Scientist: How does a small helical binder grip a surface where charged side chains lie among nonpolar patches and exposed backbone? The target is Globin-3 from Paramphistomidae.

The target sequence: MTLTKHEQDILLKELGPHVDTPAHIVETGLGAYHALFTAHPQYIIHFSRLEGHTIENVMQSEGIKHYARTLTEAIVHMLKEISNDAEVKKIAAQYGKDHTSRKVTKDEFMSGEPIFTKYFQNLVKDAEGKAAVEKFLKHVFPMMAAEI

The starting minibinder: MTEAQVRELAEELKEFVRENGLDSSYVDEGSPSYRNRIAQLRAALEQGLSFEEVFDTQKQIIVAAHEALQDQ

The predicted pose of the binder on its target:
Amino acid sequence: MTLTKHEQDILLKELGPHVDTPAHIVETGLGAYHALFTAHPQYIIHFSRLEGHTIENVMQSEGIKHYARTLTEAIVHMLKEISNDAEVKKIAAQYGKDHTSRKVTKDEFMSGEPIFTKYFQNLVKDAEGKAAVEKFLKHVFPMMAAEI
Amino acid sequence: MTEAQVRELAEELKEFVRENGLDSSYVDEGSPSYRNRIAQLRAALEQGLSFEEVFDTQKQIIVAAHEALQDQ
């Protein structure tokens, strides 16, 4: 059991303005990766489009915009389909498969979940919404990691 | 960083936006982009980053987001 319809509705309402255009999608993904690399700057090496960058300059790279977009699009797609477990698993599996060439371990991938959860909780005002963020990401992260 | 430093940094980033002619949504406190900025600053506060570490990185993010806006 994943999110209720009520929980999904809260998240779509509160996160919607942050993911409603390509530019907002990139901006939101940049925030997520900033939080991730701040906590784990060593993870930058797993991203081939970020070759040669460090925490001090990675956000000015062209490559980070690609990863910001793809992460955020996958998250939004899974949220919109959250009531359809087969579809969510398909989306999660595809995103996870895209990570096999990055040489990231399952444990490294899963270490990002609490960091992304906290960042997305900061985009949400309502305590019920913040709890739904955690419930959602704790549901989909293992599905993505299963393909790594 | 402290909550007072979050507010100070937000003001410094508004000046950066103005000085560089970037998208005005970053100075509009009601806009989604400004609210996202505040969420990013709060995440950095919770991670214990210094003002200087956050300021440089946030300028990069603002420029990257502006470029994405120009591309749509």

Colleague: It has to cover the nonpolar patches while giving buried polar groups a partner. Every structure and outcome here is a computed prediction, with nothing measured in a lab.

Scientist: What does the first step, A39I/D56R, do?

Colleague: It is predicted to be neutral, so the starting design remains the running best. In binder helix 2, isoleucine touches the target's N122 and L123, as alanine does. In helix 3, R56 reaches the target's E56, where aspartate has no steady partner.

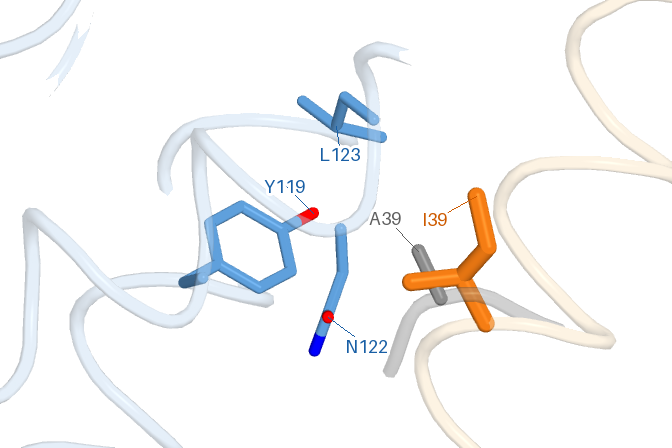
A39I beside target Y119, N122 and L123, with the old side chain gray, the new one orange and target residues blue. Only one of the repeated predictions is pictured each time, with dashes for its possible hydrogen bonds; some don't hold up in repeat predictions, and the text doesn't count them.

Scientist: And Q47F, in helix 2?

Colleague: Predicted affinity falls sharply. Glutamine hydrogen-bonds to the backbone of target A35 and rests against T38. Phenylalanine meets target A39 and I115 instead, which apparently cannot replace that bond.

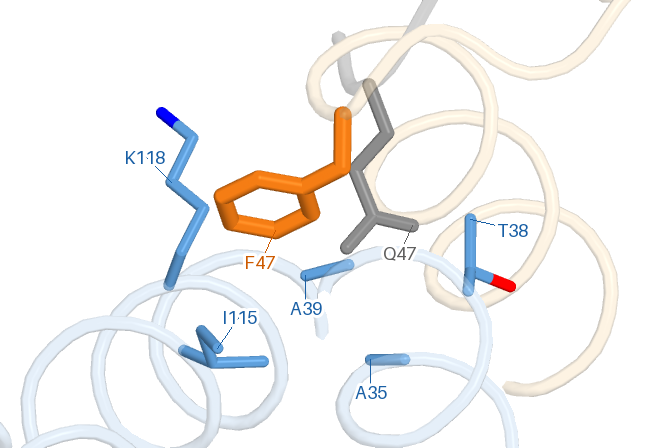
Q47F near target A35, T38, A39, I115 and K118.

Scientist: What about S33H, earlier in that helix?

Colleague: The calculation disfavors it. Histidine trades serine's hydrogen bond to target E27 for one to H24, and binder N36 loses its bond to target T28. The larger ring may unsettle its neighbors.

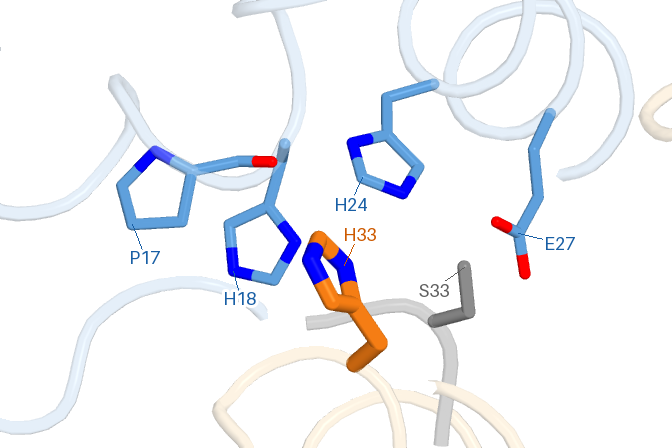
S33H among target P17, H18, H24 and E27.

Scientist: Suppose A39I comes with T57I, in helix 3?

Colleague: That pair is far less likely to bind, by the model, and gets no reliable placement. Binder T57 normally lies against target H34. Since A39I is tolerated alongside D56R, suspicion falls on T57I, though this step doesn't isolate it.

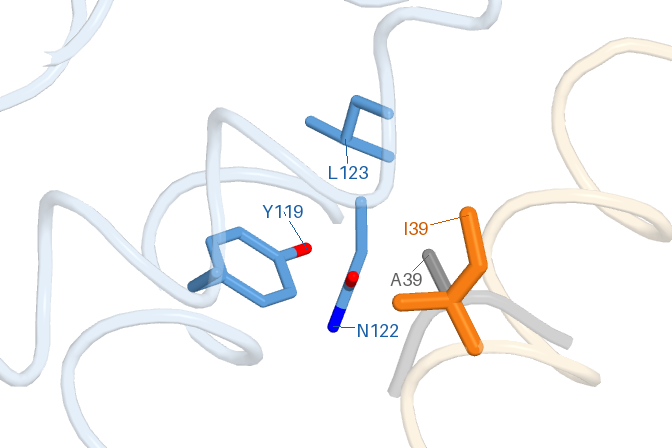
A39I with target Y119, N122 and L123.

Scientist: Next is L49F, in the loop between helices 2 and 3.

Colleague: It is predicted to be strongly deleterious. Leucine sits against target T38, while the variant has no dependable pose. A rigid ring may not fit there.

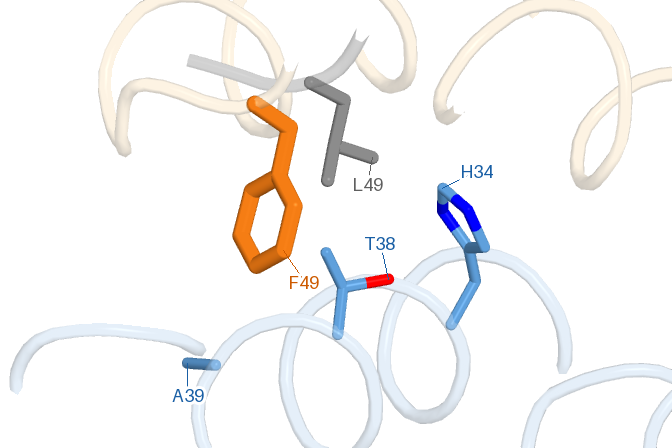
L49F near target H34, T38 and A39.

Scientist: How does Q40I fare, midway along helix 2?

Colleague: It is computed to be highly unfavorable. Glutamine hydrogen-bonds to the backbone of target E27 and touches G31 and Y119. Isoleucine keeps only G31, probably leaving that backbone without a partner.

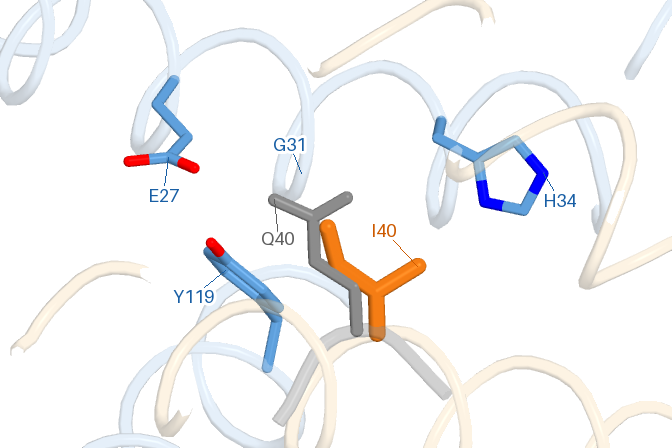
Q40I facing target E27, G31, H34 and Y119.

Scientist: And Q60R, in helix 3?

Colleague: Predicted affinity drops steeply. The binder's glutamine bonds to the backbone of target E56, M59 and Q60. Arginine keeps only the first of those backbone bonds, and a new bond to target Q60 seems poor compensation. An amide can both donate and accept hydrogen bonds, whereas arginine's side chain only donates.

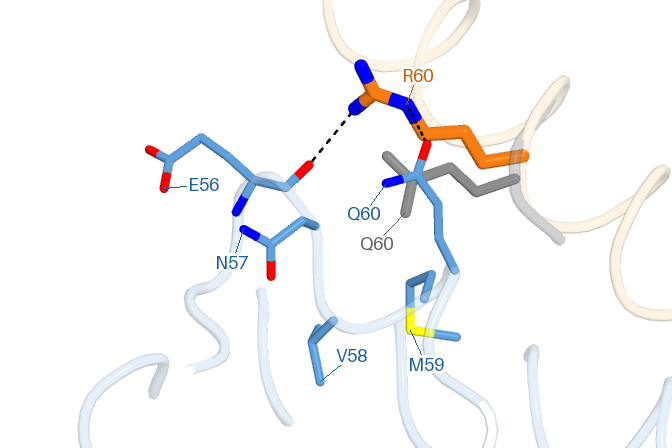
Q60R along target E56, N57, V58, M59 and Q60.

Scientist: Back in helix 2, what about Q40Y?

Colleague: The calculation strongly disfavors it and cannot place the binder with confidence. Like isoleucine, tyrosine presumably fails to reproduce the amide's bond to the backbone of target E27.

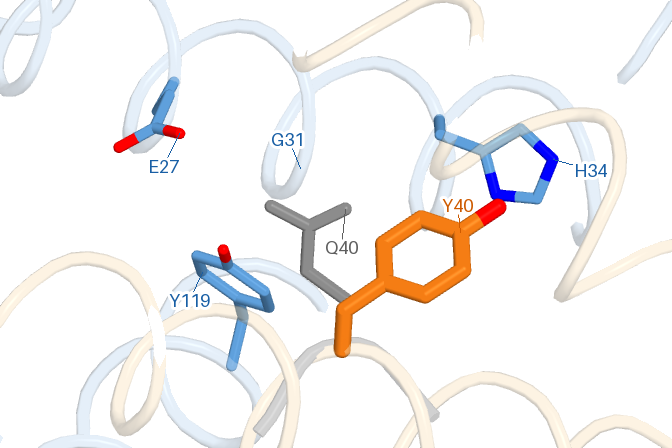
Q40Y near target E27, G31, H34 and Y119.

Scientist: What happens with the neighbors E46L/Q47N?

Colleague: Together they are predicted to be deleterious. Leucine still touches target K118 but gives up the salt bridge. The shorter asparagine bonds to target T38 in place of the A35 backbone. Either change could be responsible.

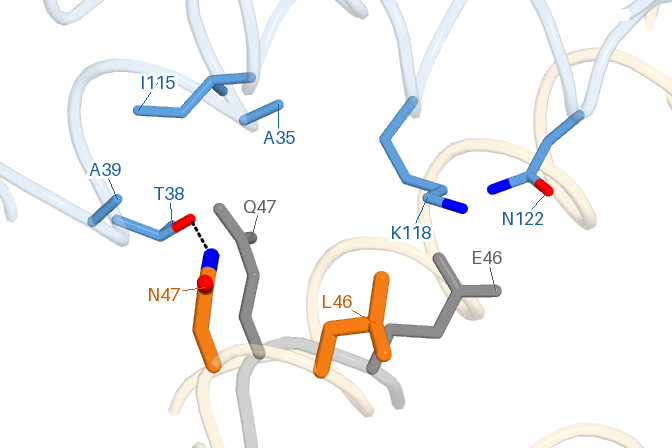
Q47N and E46L with target A35, T38, A39, I115, K118 and N122.

Scientist: And N36L/D56R, one mutation in each of those two helices?

Colleague: Predicted affinity rises, and this becomes the running best. Leucine gives up hydrogen bonds to target T28 and Y119, keeps E27 and L123, and adds H18. R56 forms a salt bridge with target E56. Burying a nonpolar group and pairing opposite charges could both help, and neither is isolated.

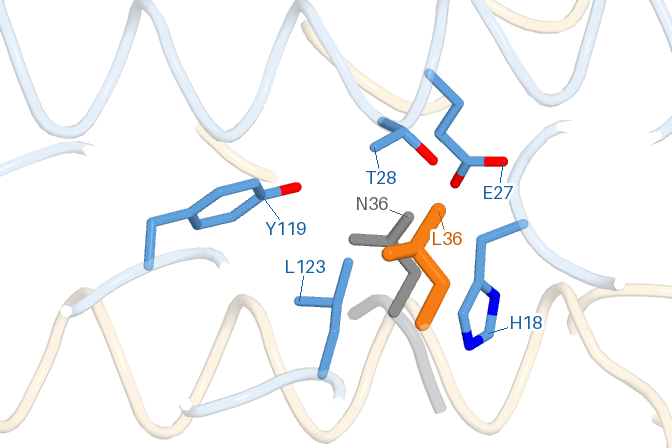
N36L among target H18, E27, T28, Y119 and L123.

Scientist: On that background, what does Y26D/R37Y do?

Colleague: It is computed to be very unfavorable, with no trustworthy pose. In the running best, the binder's loop residue Y26 hydrogen-bonds to target E27, and R37 in helix 2 forms a salt bridge with it. The pair removes a positive charge and adds a negative one near that glutamate, plausibly repelling it.

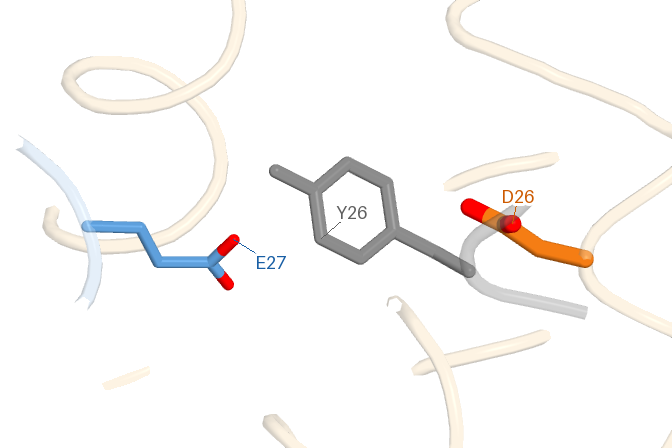
Y26D near target E27, with the variant overlaid on the earlier design's pose.

Scientist: And R37Y/R56L?

Colleague: By the model, binding becomes much less likely, and the placement is again uncertain. Both arginines pair with target glutamates, E27 and E56, and neither replacement is charged. Their separate costs are unknown.

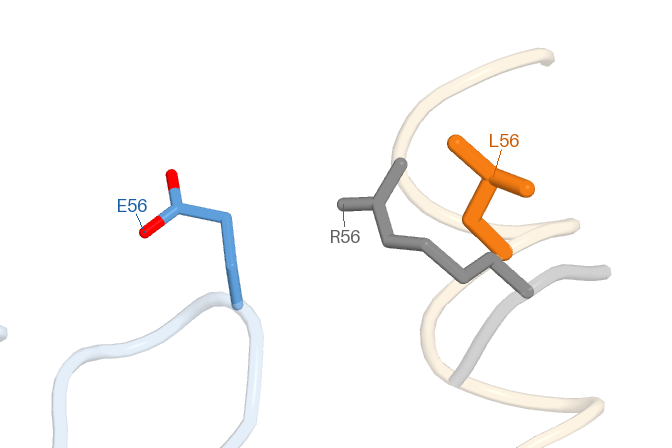
R56L beside target E56.

Scientist: What about R35A/A64E, in helices 2 and 3?

Colleague: The calculation disfavors it, even though binder E64 gains a salt bridge to target K65 and contact with Q60. Binder position 35 only grazes target H18 with either side chain.

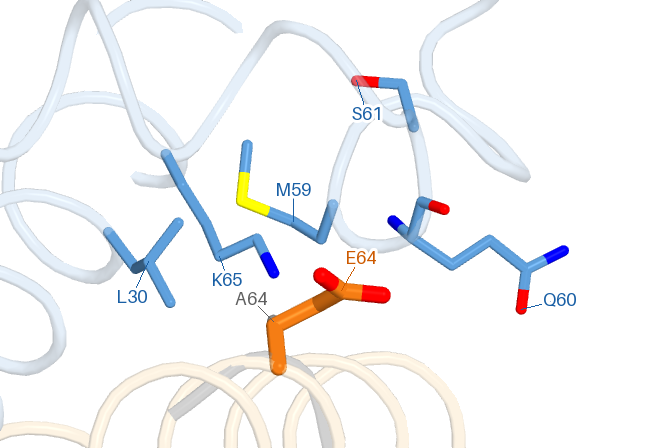
A64E near target L30, M59, Q60, S61 and K65.

Scientist: And R35A alone?

Colleague: Predicted affinity falls here too, so A64E isn't needed to account for the previous loss. Binder Y26 loses its hydrogen bond to target E27, but the arginine's own faint contact explains little.

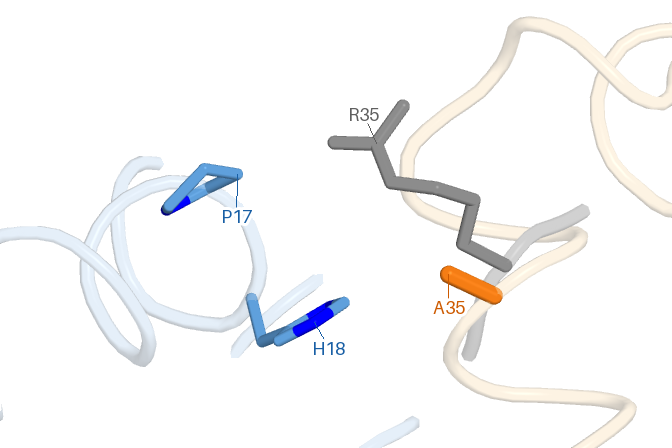
R35A beside target P17 and H18.

Scientist: How about T57A, in helix 3?

Colleague: It is predicted to be beneficial and joins the running best. Alanine keeps contact with target H34 and lets go of M59. Meanwhile binder L36 reaches target T28, binder Q60 reaches N57, and binder S33 switches its hydrogen bond from H24 to E27. A smaller side chain may let the helices settle better.

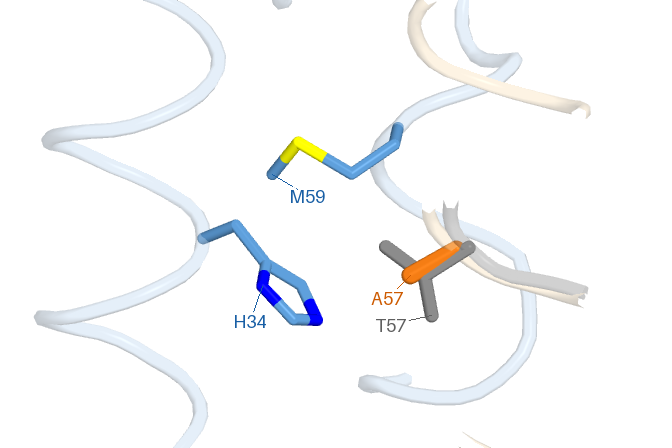
T57A next to target H34 and M59.

Scientist: What does Q47F do in this new context?

Colleague: It is again strongly disfavored by the calculation, this time without a credible pose. The missing bond to the backbone of target A35 remains a likely cause.

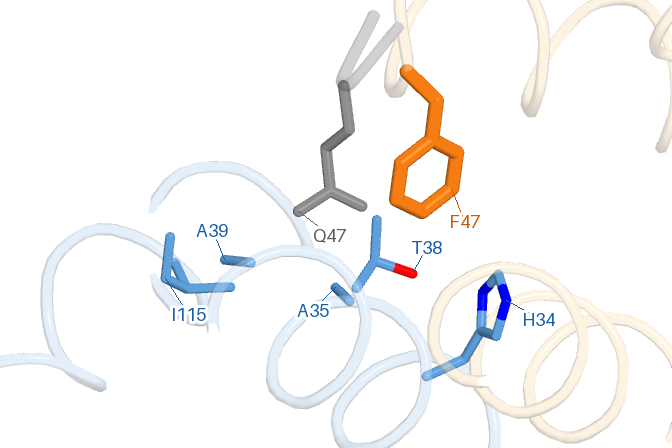
Q47F near target H34, A35, T38, A39 and I115, overlaid on the earlier design's pose.

Scientist: And A43E, a helical turn away?

Colleague: Predicted affinity falls a long way. Alanine just brushes target Y119 and N122. Glutamate presses against target A35, while binder Q47 loses its close contact there and gains a backbone bond to target A39. That suggests crowding.

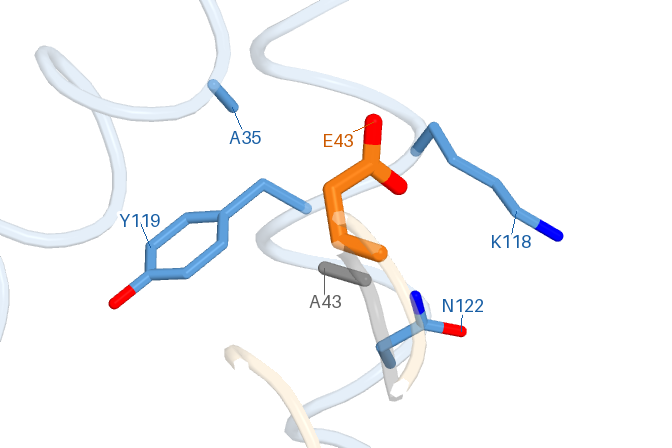
A43E among target A35, K118, Y119 and N122.

Scientist: What about A64Y, in helix 3?

Colleague: It is predicted to be severely deleterious. Where alanine makes only glancing contact, tyrosine touches target L30, Q60, S61, I64 and K65 and adds backbone hydrogen bonds. Yet binder S33, L36 and R56 lose their contacts with target E27, T28 and E56, respectively, so the ring may shift the whole binder.

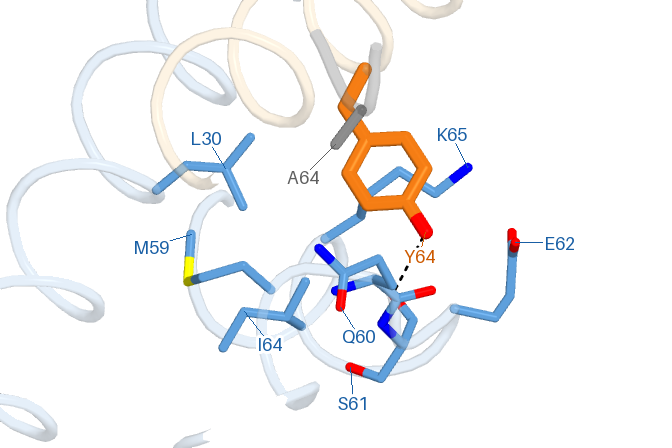
A64Y with target L30, M59, Q60, S61, E62, I64 and K65.

Scientist: And A57I?

Colleague: The model makes it far less likely to bind. Isoleucine still touches target H34, but binder R56 loses target E56, and binder Q60 loses target N57 and its backbone bond to M59. With alanine ahead of both threonine and isoleucine, space here appears tight.

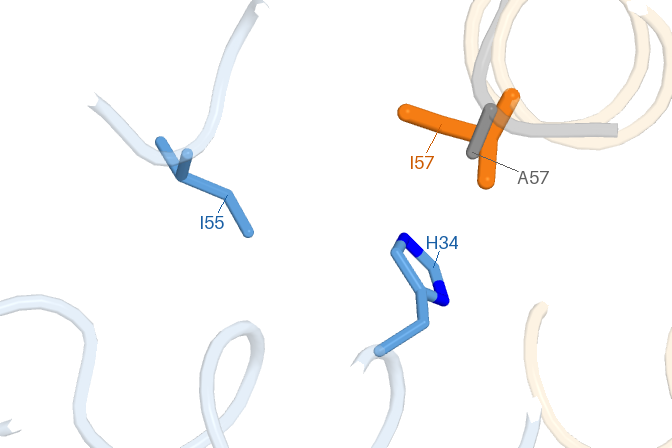
A57I beside target H34 and I55.

Scientist: Which design is best overall?

Colleague: The one carrying N36L/D56R/T57A. It is predicted to bind far better than the start, with a confidently modelled interface.

Its sequence: MTEAQVRELAEELKEFVRENGLDSSYVDEGSPSYRLRIAQLRAALEQGLSFEEVFRAQKQIIVAAHEALQDQ

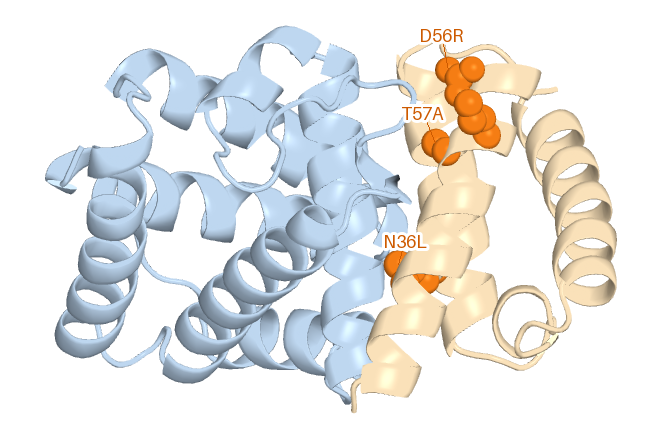
The final complex, with the target pale blue, the binder pale orange and the side chains that differ from the start as orange spheres.

Scientist: So what does this target want from a binder?

Colleague: The predictions favor glutamines at binder positions 40, 47 and 60, bonding to the target's backbone at E27, A35 and the E56 to M59 stretch. They favor alanine at binder 57, against target H34, and keeping R35 and L49. Leucine at 36, near target H18 and L123, and arginine at 56, facing target E56, are favored as a pair. Binder Y26, S33 and R37 appear worth retaining around target E27, though only S33 is changed on its own.

The calculations argue against aromatic replacements at binder 40, 47, 49 and 64, glutamate at 43, and bulk at 57. Extra contacts are no sure gain when they cost the hydrogen bonds that seem to position the helices.